# Mutating a minibinder against ribosyldihydronicotinamide dehydrogenase

The target is a molluscan ribosyldihydronicotinamide dehydrogenase [quinone].

Target sequence: MNKKTALIVYAHPEPKSFNSALRDTAVKTLQAQRYNVLVSDLYAQHFQPVISKTDIIGELEDPKHFNYPNEVGAAYKNDSLCLDVKQEIQKLKLADLVIFQFPMQWASVPAILKGWFERVLIKDFAFSFPKMLDEGLIKGKKAVLSFTTGCPGGMFTPNGLLGDLNVILWPIQYCTLRFCGFDVLKPQCSFSPTHADDKQREEMLNAWGTRLKNILTEEPIMFPSLSNFDAQKWFVISDNNVEEQKNKEVGLSVGHHLGKKMPL

Starting binder: MNVFYDLKDASNEEVIAAAKAYIAELLREAAESTDPDEILFNELKARQIAIQLDRFIADIAKGWVGDGDSEGYQL

Every structure and effect here comes from computed predictions, not measurements.

## Gln74Met

Does Gln74Met disrupt the binder's association with the target? No, predicted association is essentially unaffected. In the binder's tail, Gln74 only grazes target Trp106. Methionine rests against that ring, as suits a nonpolar side chain, but brings no clear benefit. The starting design remains the template, the best design so far.

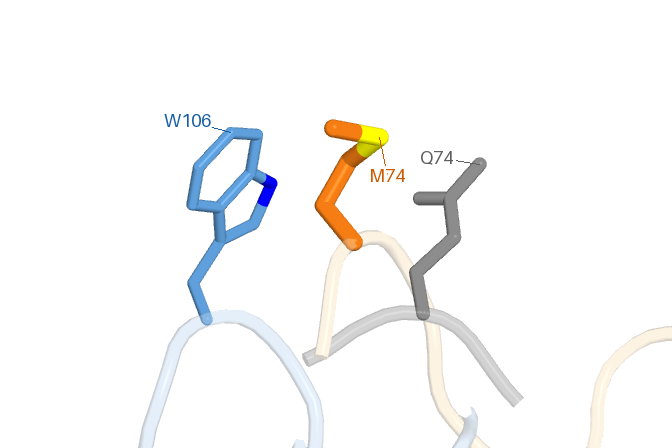
Gln74Met beside target Trp106, with the old side chain gray, the new one orange and target residues blue. Throughout, dashed lines are the polar contacts of just the one model drawn; the text counts only contacts that most of the models share.

## Ala58Ser

The Ala58Ser mutant binds better than the template: agree or disagree? Agree, it is predicted to bind better and becomes the template. Neither residue at this helix 2 position holds a lasting target contact, so the effect is probably indirect. In the tail, Glu71 now meets target Ser17, and Gln74 hydrogen-bonds to target Gln105 and, backbone to backbone, Trp106.

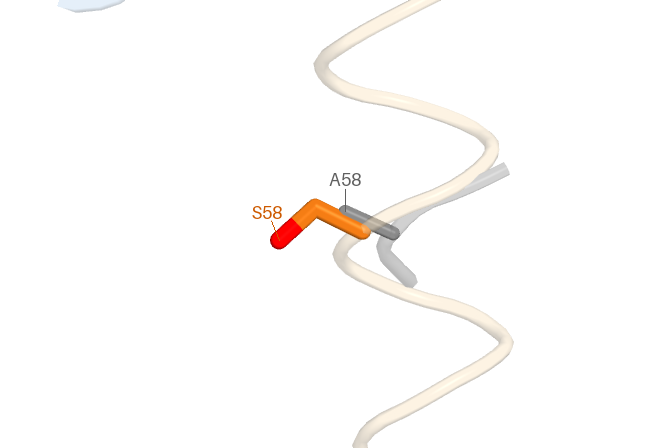
Ala58Ser, with no target residue near enough to draw.

## Gln48Met + Glu71Val

Does binding rise after Gln48Met + Glu71Val? No, predicted binding falls sharply, and the mutant cannot be placed reliably. In the template, Gln48 of helix 2 hydrogen-bonds to the backbone of target Val39, while Glu71 bonds to target Phe18 and Asn19. Both replacements lack those polar groups, so either could be responsible.

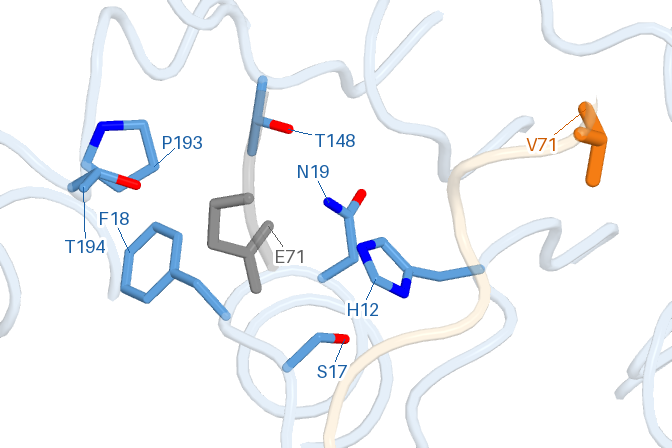
Glu71Val laid onto the template's pose, near target Ser17, Phe18 and Asn19.

## Leu40Tyr + Leu44Arg

Does Leu40Tyr + Leu44Arg disrupt association? Yes, severely in the prediction, which finds no dependable arrangement. On helix 2, Leu40 lies against target Gln90 and Leu94, and Leu44 against target Leu38, Gln87, Gln90 and Lys91. Tyrosine may crowd this patch, and arginine would put positive charge near Lys91, but their effects cannot be separated.

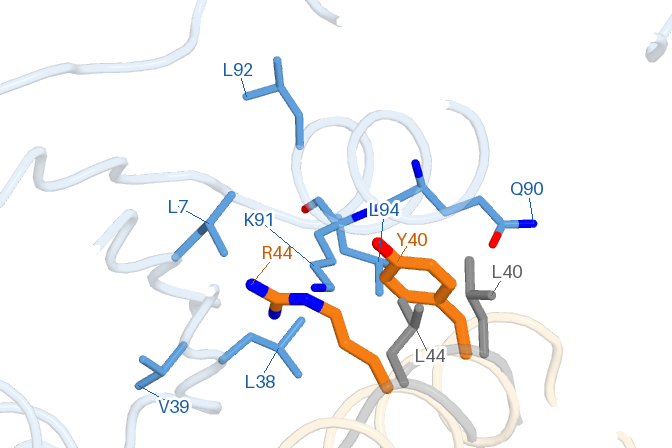
Leu40Tyr + Leu44Arg laid onto the template's pose, near target Leu38, Gln90, Lys91 and Leu94.

## Leu44Ala

Would you agree that Leu44Ala makes a better binder? The prediction disagrees: binding is far worse, and the docking is uncertain. Alanine's methyl group probably cannot fill the space between target Leu38 and the nonpolar stems of Gln90 and Lys91. This lone mutation points to leucine's packing as important.

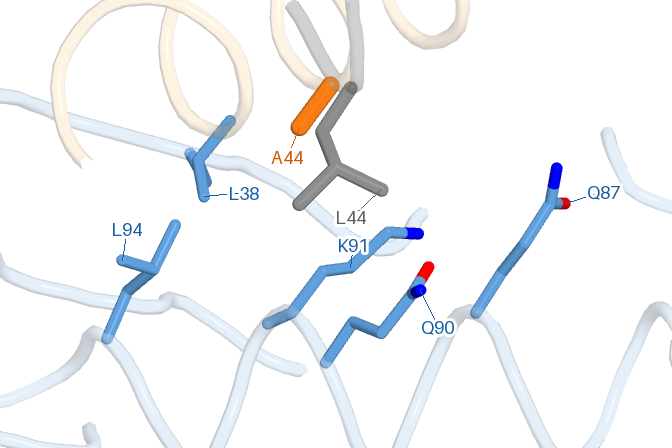
Leu44Ala laid onto the template's pose, near target Leu38, Gln87, Gln90 and Lys91.

## Tyr5Lys + Leu40Phe

Does binding rise with Tyr5Lys + Leu40Phe? No, it is predicted to drop steeply, leaving no trustworthy placement. The binder's loop residue Tyr5 hydrogen-bonds to target Arg23 and leans on Asp24; lysine could be repelled by that arginine. Phenylalanine may be too bulky beside target Leu94, though neither mutation is isolated.

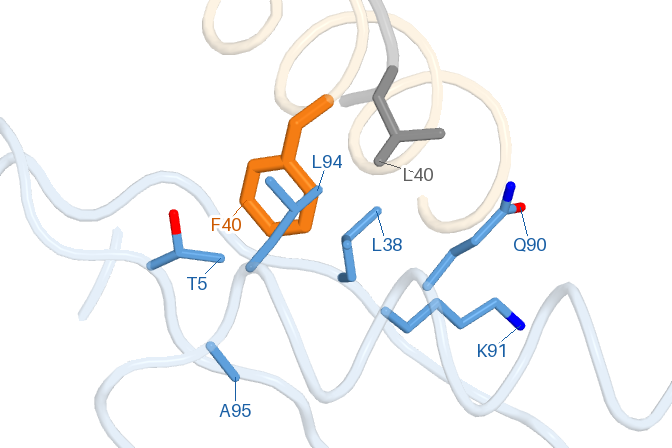
Leu40Phe laid onto the template's pose, near target Gln90 and Leu94.

## Tyr5Pro + Lys45Asp

Is association disrupted by Tyr5Pro + Lys45Asp? Yes, predicted association is much weaker, and the binder's position is doubtful. Proline removes Tyr5's ring and hydroxyl. Lys45, on helix 2, lies along target Leu38 and hydrogen-bonds to the backbone of Val37, a role that short, negative aspartate is ill-suited to fill. Either loss might suffice.

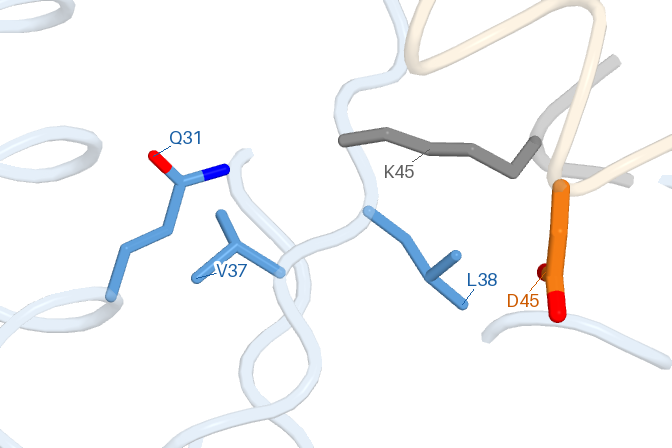
Lys45Asp near target Gln31, Val37 and Leu38.

## Glu71Asp

Glu71Asp improves on the template: agree or disagree? Disagree; predicted binding is about equal, so the template stands. The shorter acid gives up contacts with target Ser17 and Phe18, still hydrogen-bonds to Asn19, and adds bonds to Thr148 and, through its backbone, Thr194. The exchange appears to balance out.

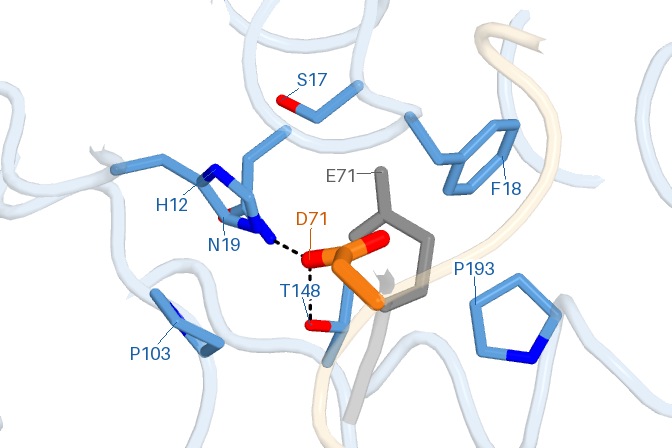
Glu71Asp among target Ser17, Phe18, Asn19 and Thr148.

## Leu44Lys + Gln48Tyr

Can you tell whether binding rises after Leu44Lys + Gln48Tyr? It falls a long way in the prediction, with no clear binding geometry. Lysine brings charge to the binder's leucine site beside target Lys91, and tyrosine replaces the amide bonded to target Val39 with a bulky ring. Both plausibly hurt.

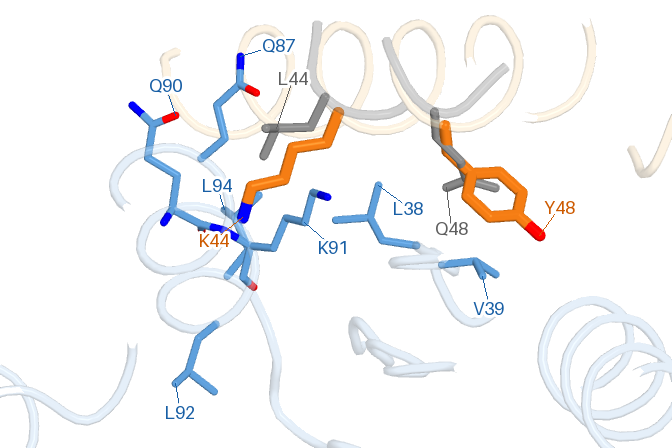
Leu44Lys + Gln48Tyr laid onto the template's pose, near target Leu38, Val39 and Lys91.

## Gln48Asn

Does Gln48Asn disrupt association? Yes, the predicted loss is large, and no convincing complex emerges. Asparagine keeps the amide but is one carbon shorter. The binder probably needs glutamine's length to lie against the target strand and reach the backbone of Val39.

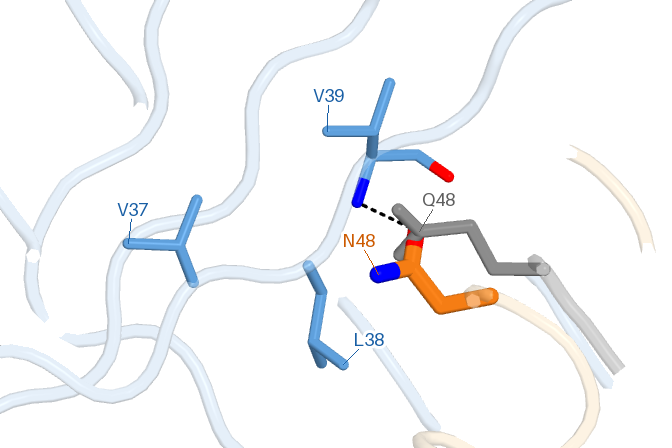
Gln48Asn near target Val37, Leu38 and Val39.

## Leu44Ile + Leu75Ile

Would you agree that Leu44Ile + Leu75Ile binds better? The prediction disagrees: it binds far worse, in an unresolved orientation. The binder's terminal Leu75 touches target Trp106 and Leu162 and shares a backbone hydrogen bond with Gly150. Isoleucine is similarly hydrophobic but branches nearer the backbone, so shape may matter there, at Leu44, or at both.

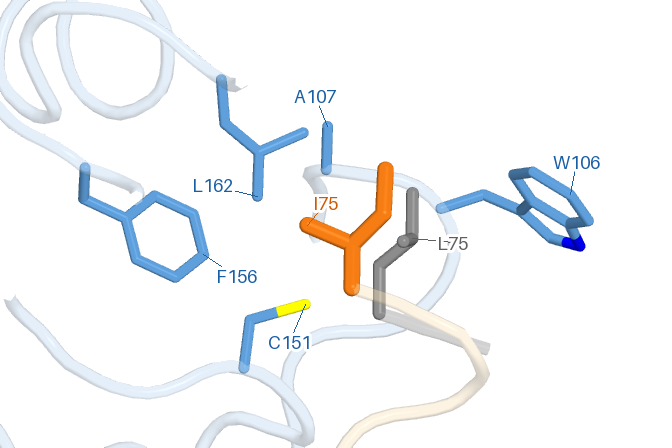
Leu75Ile near target Trp106 and Leu162.

## Lys45Ile

Does binding rise after Lys45Ile? No, predicted binding falls greatly, and the fit becomes unreliable. Isoleucine could offer target Leu38 a nonpolar surface, but its side chain cannot hydrogen-bond to the Val37 backbone. Together with the aspartate mutant, this suggests that the binder needs a long hydrogen-bond donor here.

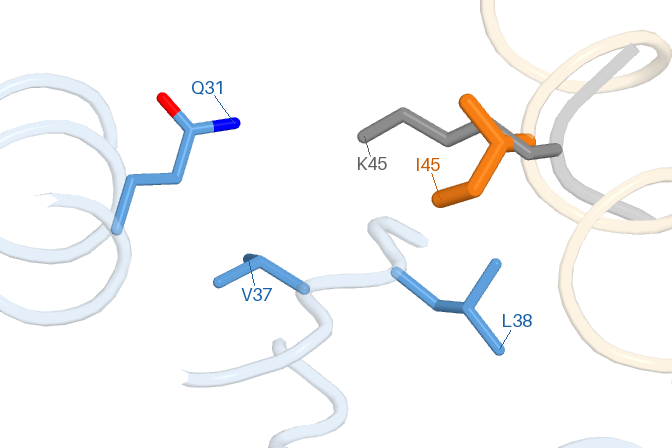
Lys45Ile laid onto the template's pose, near target Gln31, Val37 and Leu38.

## Val65Thr

Does Val65Thr disrupt association? No, predicted association hardly changes, and the template is retained. The binder's loop residue Val65 only brushes target Lys16, and threonine makes no persistent contact. The tail trades partners: Asp69 meets target Ser17 and Tyr73 bonds to target Met104, while Gln74 releases Gln105 and Trp106. Its alternative arrangements seem comparable.

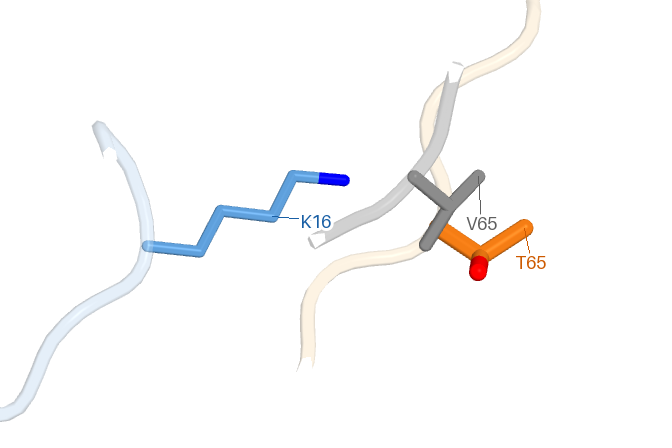
Val65Thr beside target Lys16.

## Trp64Arg + Ser70Ala

Trp64Arg + Ser70Ala makes a better binder: agree or disagree? Agree, it is predicted to bind far better and becomes the template. The binder's loop residue Trp64 sat against target Glu14 and Pro15, whereas arginine just skims Lys16. Ser70 had faint contacts with target His12, Glu14 and Ser17; alanine keeps none consistently.

The binder also repositions. Its Gln52 hydrogen-bonds to target Asp41, its Asp69 forms a salt bridge with target Lys16, and its Glu71 leaves Ser17 and Phe18. This rearrangement may explain the gain, which neither mutation can claim alone.

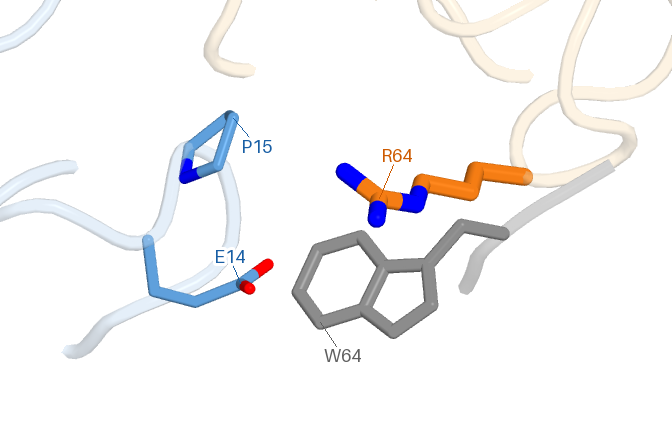
Trp64Arg near target Glu14 and Pro15.

## Asp69Glu + Gln74Leu

Does binding rise after Asp69Glu + Gln74Leu? Yes, predicted binding rises, and both mutations are kept. Locally, contacts are lost: Glu69 gives up the salt bridge to target Lys16, and Leu74 drops glutamine's packing against target Arg23 and hydrogen bond to Asp24. The binder's Gln52 also leaves target Asp41.

However, the binder's Leu75 now settles against target Arg23, Asp24 and Val27. Covering that leucine may outweigh the losses, though the two mutations' contributions are unknown.

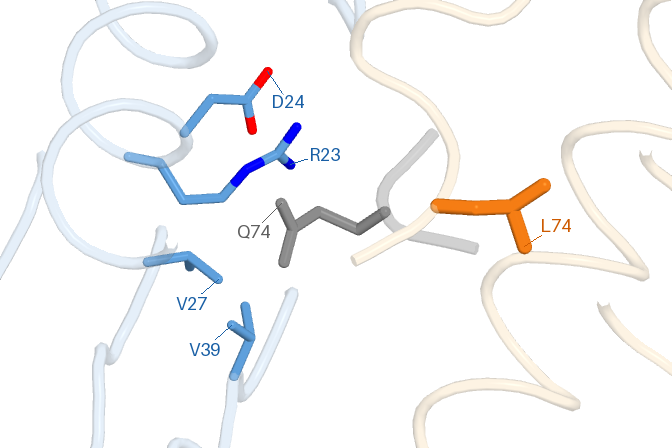
Gln74Leu near target Arg23, Asp24 and Val27.

## What the target wants

The best design carries Ala58Ser + Trp64Arg + Asp69Glu + Ser70Ala + Gln74Leu. It is predicted to bind far better than the starting design, with a confidently modelled interface.

Final binder: MNVFYDLKDASNEEVIAAAKAYIAELLREAAESTDPDEILFNELKARQIAIQLDRFISDIAKGRVGDGEAEGYLL

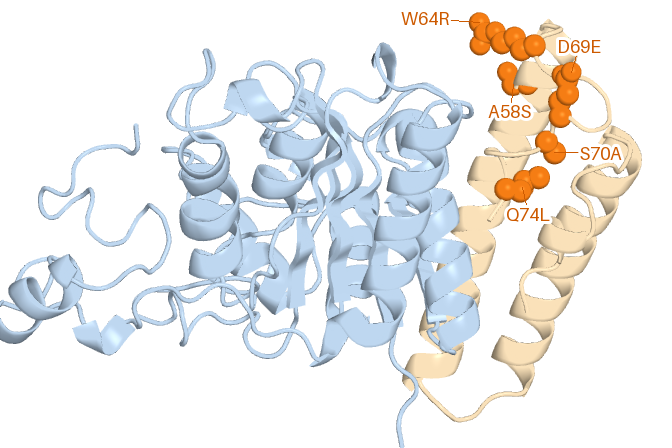
The final complex, with the target pale blue, the binder pale orange and the mutated side chains as orange spheres.

The predictions favor preserving the binder's helix 2 face. Hydrophobic Leu40, Phe41 and Leu44 cover target Leu38, Gln90, Lys91 and Leu94. Long, polar Lys45 and Gln48 hydrogen-bond to the target backbone at Val37 and Val39, and Arg47 bonds to target Gln87. Single mutations argue against shrinking Leu44, shortening Gln48 or making Lys45 a branched hydrophobe. Aromatics at binder position 40, positive charge at 44 and replacement of Tyr5 also look risky, though they appeared only in paired mutations.

The predictions leave more freedom from binder position 58 onward, where the gains accompanied changed contacts elsewhere. They favor an arrangement with the binder's Tyr5 hydrogen-bonded to target Lys28 and Gln31, and its hydrophobic Leu75 resting against target Arg23, Asp24 and Val27.